# Tuning a minibinder against an Enterobacteriaceae phage tail protein

Target phage tail protein: MRHFTSNQVDTFLNAFGEPITYGESTFRAILDVRPVVIEGTEGLIEDEETFLSSKSIDISGLNLSIGSQLIVRGTDYTVYRIYNDLSGVIEIYIRVTIAGLIP

Starting 75-residue minibinder: QLSFFYSRRDQQYARHLFGIDMEPYPISDTSPAYDRLFDILLDFAEEVGKTKSEKKKLKLFLRAKSAFEETLRNQ

The predicted pose of the binder on its target:
Amino acid sequence: MRHFTSNQVDTFLNAFGEPITYGESTFRAILDVRPVVIEGTEGLIEDEETFLSSKSIDISGLNLSIGSQLIVRGTDYTVYRIYNDLSGVIEIYIRVTIAGLIP
Amino acid sequence: QLSFFYSRRDQQYARHLFGIDMEPYPISDTSPAYDRLFDILLDFAEEVGKTKSEKKKLKLFLRAKSAFEETLRNQ
Repeated sequence: MRHFTSNQVDTFLNAFGEPITYGESTFRAILDVRPVVIEGTEGLIEDEETFLSSKSIDISGLNLSIGSQLIVRGTDYTVYRIYNDLSGVIEIYIRVTIAGLIP
Repeated sequence: QLSFFYSRRDQQYARHLFGIDMEPYPISDTSPAYDRLFDILLDFAEEVGKTKSEKKKLKLFLRAKSAFEETLRNQ
């Protein structure tokens, strides 16, 4: 398996990344959306995953965790999963924050 | 599960940049095609990063996408 080096990841972040706001800090990440099919209790469900890809070292000091709130393109998102395979790149799964949702 | 980019990160870049689903393209990482696709992605990112011209970025995109698709087709 071949990985991009740290400098090569920087090249991708420079070309395609965008600023992400977390509290008083900003970091660069590449925003992506992919379709997924999830097995539910009553069969297959089509859904989408929205995630940010960034260098682990660029965000290691920010204490990002599940439940953290980010601003992406002016919209509030909440982190629901973090995947770090220790390759130097981290995936941060996000969904739009819905405050005051009434059933 | 034997995709071109064994790593999710590599599949993500191909899909993000070109809209190409790599899942049906099981390419060995010892294949010349694998190295070619890796280089196409990197060269594209490097060239995009050197310019602010949206017109030039479009030219770079179309060239890179065509080379990527041709490499997949000819493996």

The target site combined an aromatic patch (Phe4, Phe12, Phe16), the neighbouring N-terminus, and strands bearing polar residues such as Asp32, Ser53 and Glu91. Binder helix 1 spanned the strands and the patch, while helix 2 followed the patch and the N-terminal segment. All structures and outcomes here were computed from models of the interface, not measured.

## Candidate 1: Arg8His and Ala45Tyr

This pair scored far below the starting design and was dropped. Binder Arg8 had formed a salt bridge with target Glu91, and Ala45 had nestled against target Phe12 and Phe16. Lost charge or crowding by tyrosine could be responsible, but the variant could not be placed reliably.

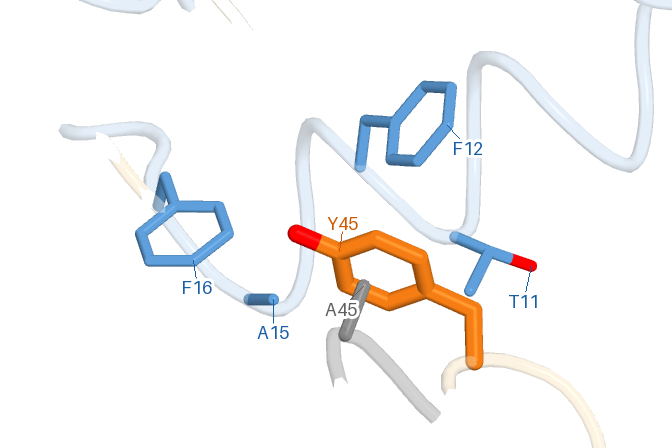
Ala45Tyr near target Phe12 and Phe16, with the old side chain gray, the new one orange and target residues blue. Throughout, dashed lines are the polar contacts of just the one model drawn; the text goes by what most predictions agree on, which may be fewer bonds.

## Candidate 2: Leu17Val

The calculation disfavored this substitution, so leucine stayed. Both side chains reached target Phe16 from helix 1, but binder Val48 lost its contact with that ring. The shorter, beta-branched valine may have disturbed the surrounding packing.

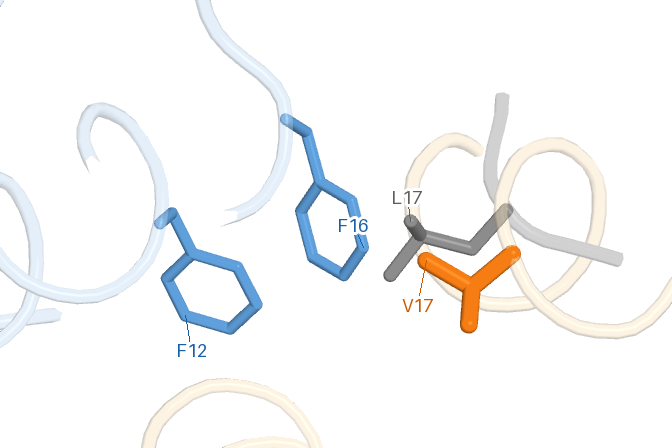
Leu17Val beside target Phe12 and Phe16.

## Candidate 3: Leu2Ser and Phe44Tyr

The modelled interface improved, and both substitutions were carried forward. Binder loop position 2 had no consistent target contact before or after, while either ring at helix 2 position 44 lay against target Phe16. The binder shifted, and its Arg8 lost bonds to target Glu91 and Tyr93 but escaped the like charge of Arg34. These contacts offer no clear explanation.

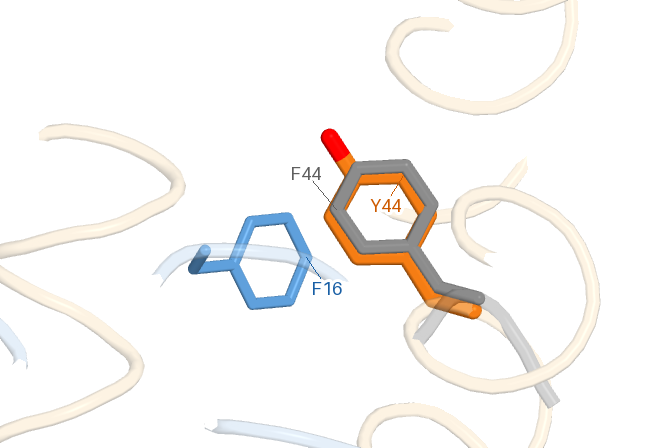
Phe44Tyr next to target Phe16.

## Candidate 4: Gly49Tyr

This candidate scored below the best design so far and was discarded. On binder helix 2, glycine had only grazed target Asn14 and Ala15, whereas tyrosine rested on Asn14. Binder Asp29 lost its hydrogen bond to the target Met1 backbone, and Arg8 returned to target Glu91 and Arg34, suggesting that the added bulk had distant effects.

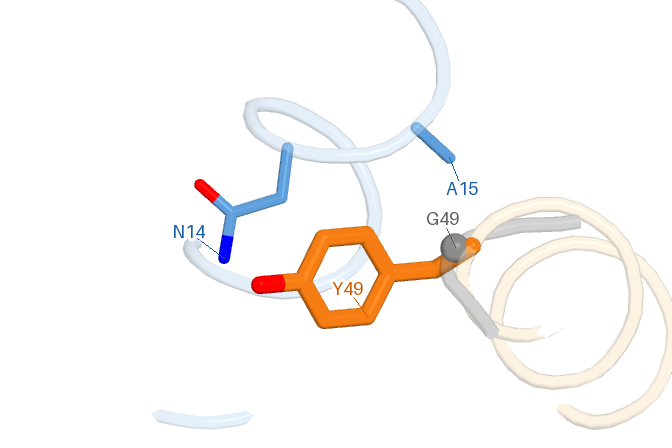
Gly49Tyr alongside target Asn14 and Ala15.

## Candidate 5: His16Lys

The calculation strongly favored lysine, and it was kept. This helix 1 position stayed against target Ile30 and Asp32, but its hydrogen bond moved from Asp32 to the Leu31 backbone. The binder shifted, bringing its Arg8 against target Tyr83 and Glu91. A flexible, positive side chain plausibly suits the acidic strand. The backbone bond alone is an unlikely explanation, since histidine had made it in the starting design.

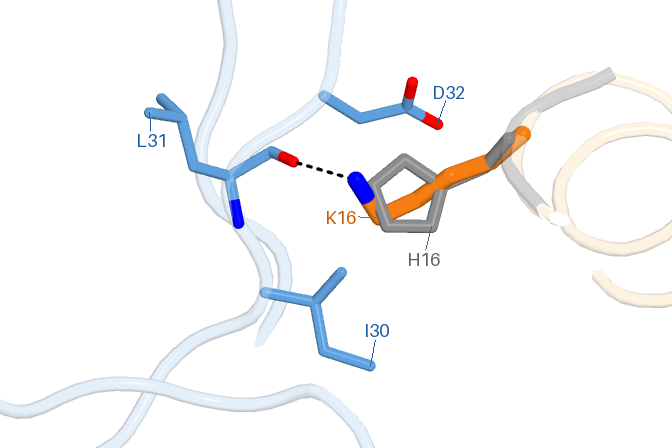
His16Lys with target Ile30, Leu31 and Asp32.

## Candidate 6: Phe38Trp

The modelled interface deteriorated sharply, so phenylalanine remained. From binder helix 2, both rings met target Arg2 and Phe4, but tryptophan exchanged Gln8 for Phe12. Binder Arg8 and Arg9 also stopped packing against target Glu91, so the larger ring may have altered how helix 1 sat.

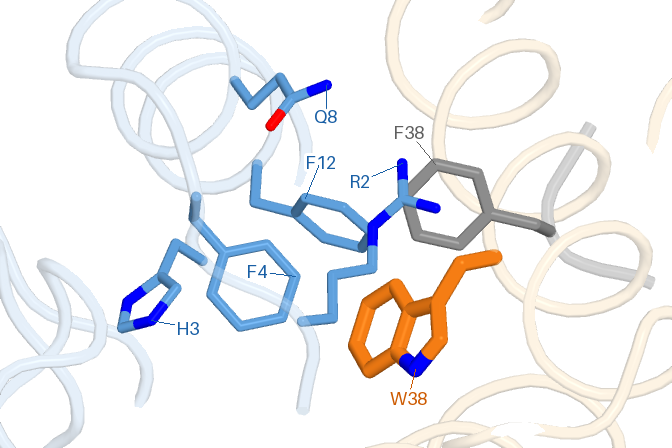
Phe38Trp among target Arg2, Phe4, Gln8 and Phe12.

## Candidate 7: Tyr13Asn and Leu42Ile

Together these underperformed badly in silico and were dropped. On binder helix 1, Tyr13 had covered target Phe4 and Phe12, whereas asparagine scarcely reached Phe12. On helix 2, Ile42 kept leucine's contact with target Gln8 and added Phe4 and Phe12 as the binder moved. Losing the aromatic ring is a plausible cause, though neither substitution was isolated.

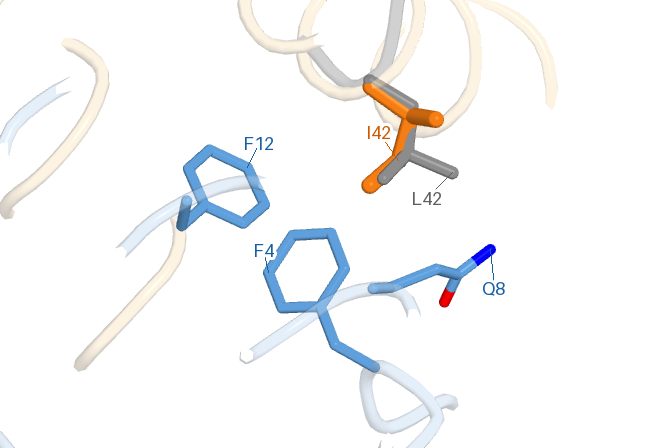
Leu42Ile facing target Phe4, Gln8 and Phe12.

## Candidate 8: Leu42Asn

Asparagine scored far below the best design so far, which kept its leucine. Binder Leu42 had leaned on target Gln8 beside the aromatic patch. No dependable binding arrangement emerged for the variant, possibly because a polar amide is costly to bury there.

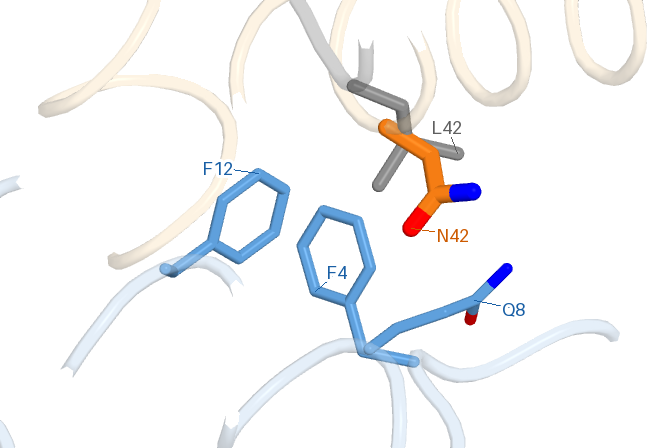
Leu42Asn near target Phe4, Gln8 and Phe12.

## Candidate 9: Ala45Met and Gly49Ala

This combination was heavily disfavored by the calculation and set aside. Binder Ala45 had sat against target Thr11 and Phe12, with Gly49 skimming target Asn14 and Ala15. Enlarging both may have held helix 2 away from the target, but the predicted complex was too uncertain to tell.

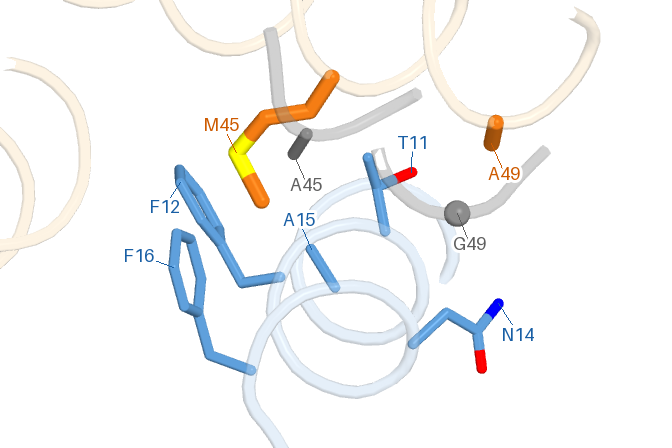
Ala45Met and Gly49Ala opposite target Thr11, Phe12, Asn14 and Ala15.

## Candidate 10: Gln12Ser

Serine underperformed by a wide margin in silico and was not kept. From binder helix 1, Gln12 had hydrogen-bonded to target Asp32 and Ser53 while resting on Phe51. Serine bonded to target Arg34 instead. It was probably too short to reproduce glutamine's bridge between the strands.

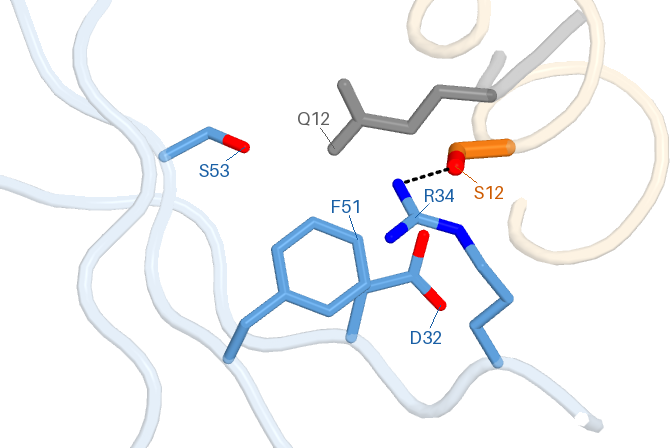
Gln12Ser with target Asp32, Arg34, Phe51 and Ser53.

## Candidate 11: Asp10Phe

This candidate scored above the best design so far and replaced it. The helix 1 aspartate had hardly reached target Phe4, whereas phenylalanine settled against it. Among other adjustments, binder Leu17 gained contact with target Phe12, and Arg8 lost a hydrogen bond to target Tyr93. Replacing a carboxylate with a ring likely extended the hydrophobic cover over the patch.

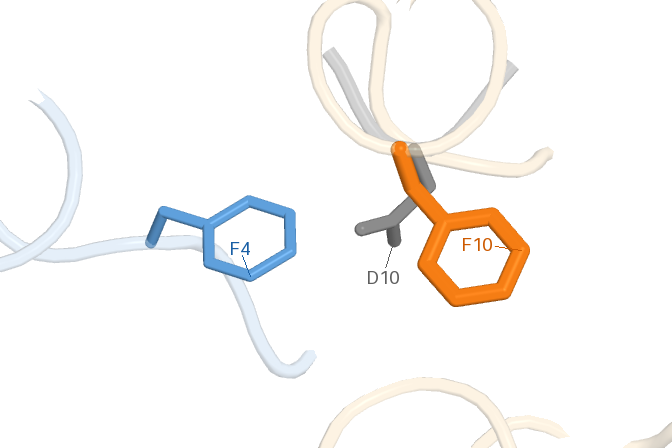
Asp10Phe beside target Phe4.

## Candidate 12: Leu17Ile and Ala45Phe

The modelled interface deteriorated severely, and neither substitution was retained. Binder Leu17 had contacted target Phe12 and Phe16, and Ala45 had fitted against target Thr11 and Phe12. As with the earlier enlargements of position 45, no trustworthy placement was found. That pattern suggests limited room, although each case included another substitution.

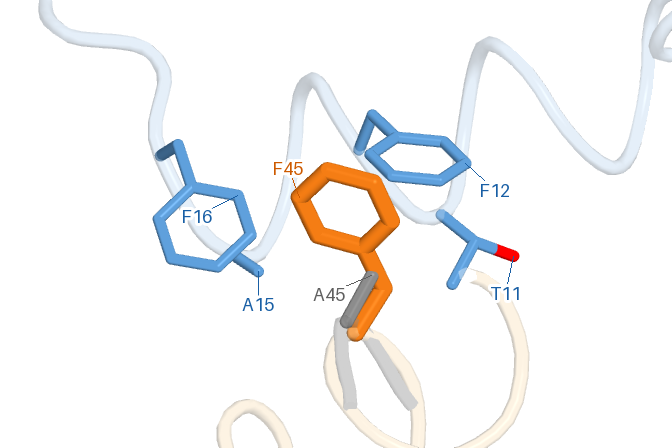
Ala45Phe, overlaid on the earlier design's pose, near target Thr11, Phe12, Ala15 and Phe16.

## Candidate 13: Asp29Asn and Asp39Ile

The pair scored about level with the best design so far, which stayed in place. Binder loop residue Asp29 had touched target Met1 and hydrogen-bonded to its backbone, while asparagine only brushed it. On helix 2, Ile39 gave up a salt bridge to target Arg2. These interactions may contribute little, perhaps because water competes for them.

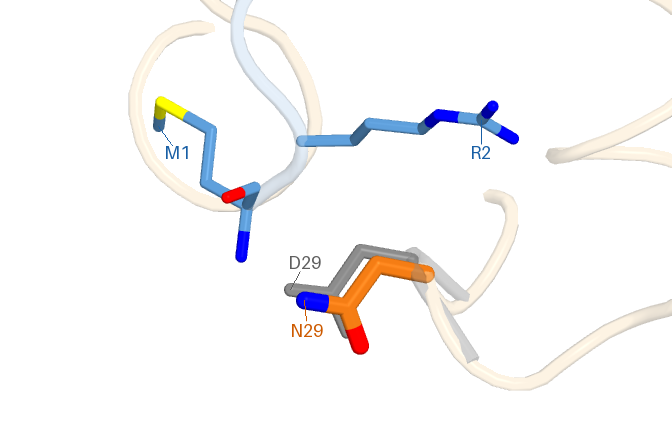
Asp29Asn next to target Met1 and Arg2.

## Candidate 14: Tyr44Phe

This reversal made little difference to the calculation, so tyrosine remained. Either binder ring contacted target Phe16, making the hydroxyl look dispensable. Leu2Ser may therefore have mattered in candidate 3, although the design had changed since then.

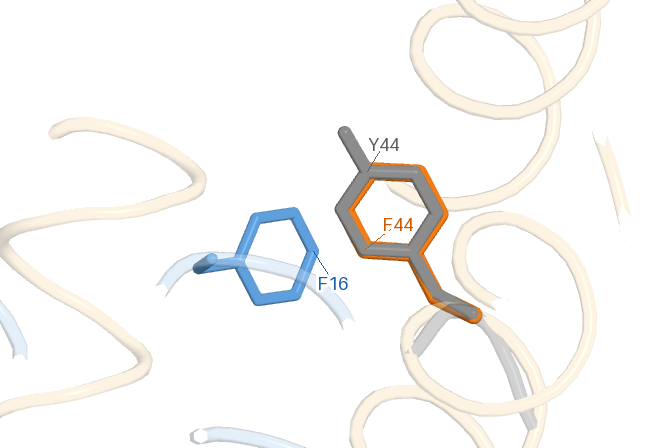
Tyr44Phe alongside target Phe16.

## Candidate 15: Glu46Asp

The computed outcome was essentially unchanged, and glutamate stayed. On binder helix 2, Glu46 had lain against target Thr11, which the shorter aspartate only just reached. That contact appeared to be of minor value.

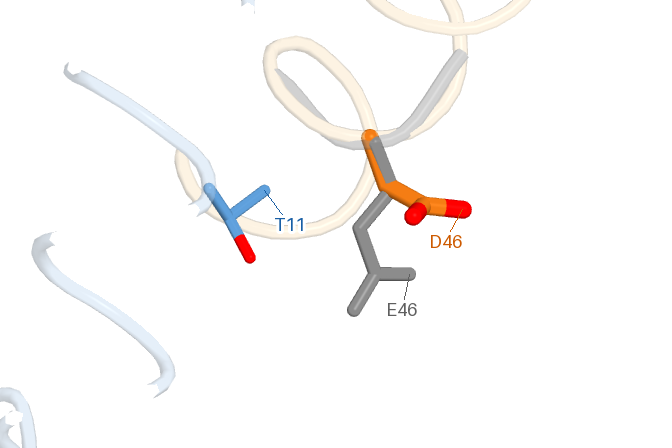
Glu46Asp near target Thr11.

## Candidate 16: Phe5Met

Methionine performed comparably in silico and was not adopted. Both side chains at this binder loop position made only glancing contact with target Met1, so there was presumably little to lose.

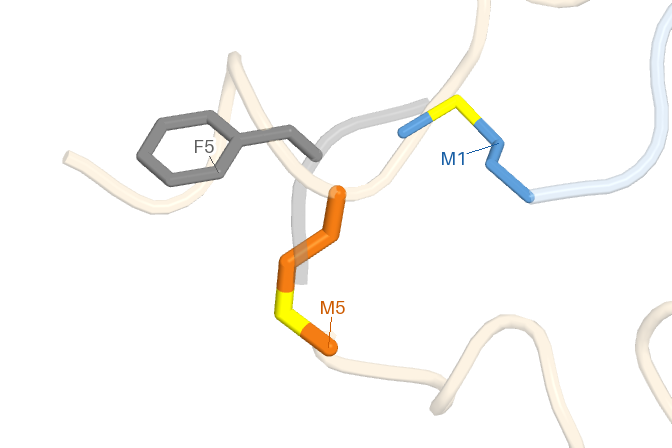
Phe5Met beside target Met1.

## Candidate 17: Tyr13Ile and Asp35Trp

These substitutions scored far below the best design so far and were rejected. Binder Ile13 still met target Phe4 and Phe12. On helix 2, Trp35 replaced a salt bridge and a backbone hydrogen bond to target Arg2 with simple packing. Binder Gln12 also switched its hydrogen bonding from target Asp32 and Ser53 to Glu91. Either substitution could have caused the decline.

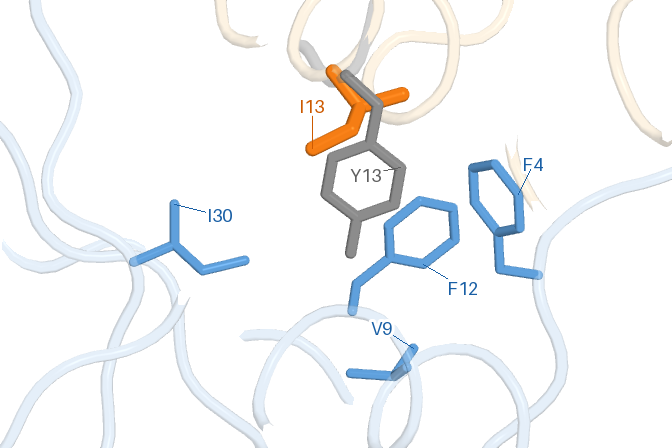
Tyr13Ile among target Phe4, Val9, Phe12 and Ile30.

## The resulting design and what the target wants

The overall best design carried Leu2Ser, Asp10Phe, His16Lys and Phe44Tyr. It scored far above the start, with a confidently predicted interface.

Final sequence: QSSFFYSRRFQQYARKLFGIDMEPYPISDTSPAYDRLFDILLDYAEEVGKTKSEKKKLKLFLRAKSAFEETLRNQ

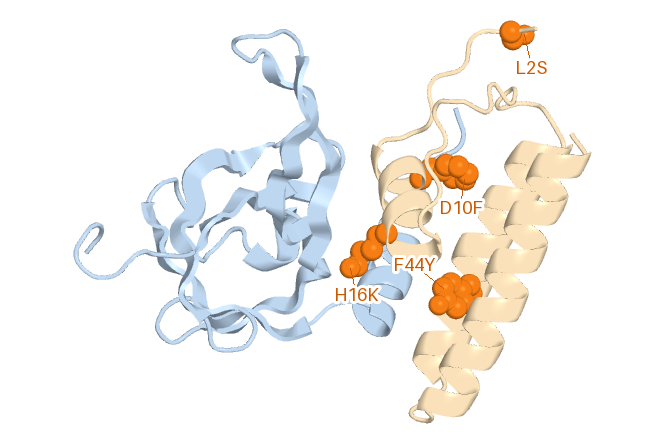
The final complex, with the target pale blue, the binder pale orange and side chains that differ from the start as orange spheres.

The predictions favor a binder that covers target Phe4, Phe12 and Phe16 with well-fitted hydrophobic side chains: phenylalanine at binder positions 10 and 38, leucine at 17, and either phenylalanine or tyrosine at 44, with Leu42 at the edge of the patch. Binder Tyr13 and a small residue at 45 also look worth keeping, though that evidence came from paired substitutions.

Along the strands, the predictions favor long polar side chains, with binder Lys16 beside target Ile30 and Asp32, and binder Gln12 linking target Asp32 and Ser53. Binder Arg8 and Arg9 paired with target Glu91, and Arg15 with target Asp32, but none was tested alone.

The models argue against shortening binder Gln12 or Leu17, making position 42 polar, or adding bulk at 38, 49 and probably 45. Binder positions 5, 29, 39 and 46 tolerated the substitutions tried, without any predicted gain.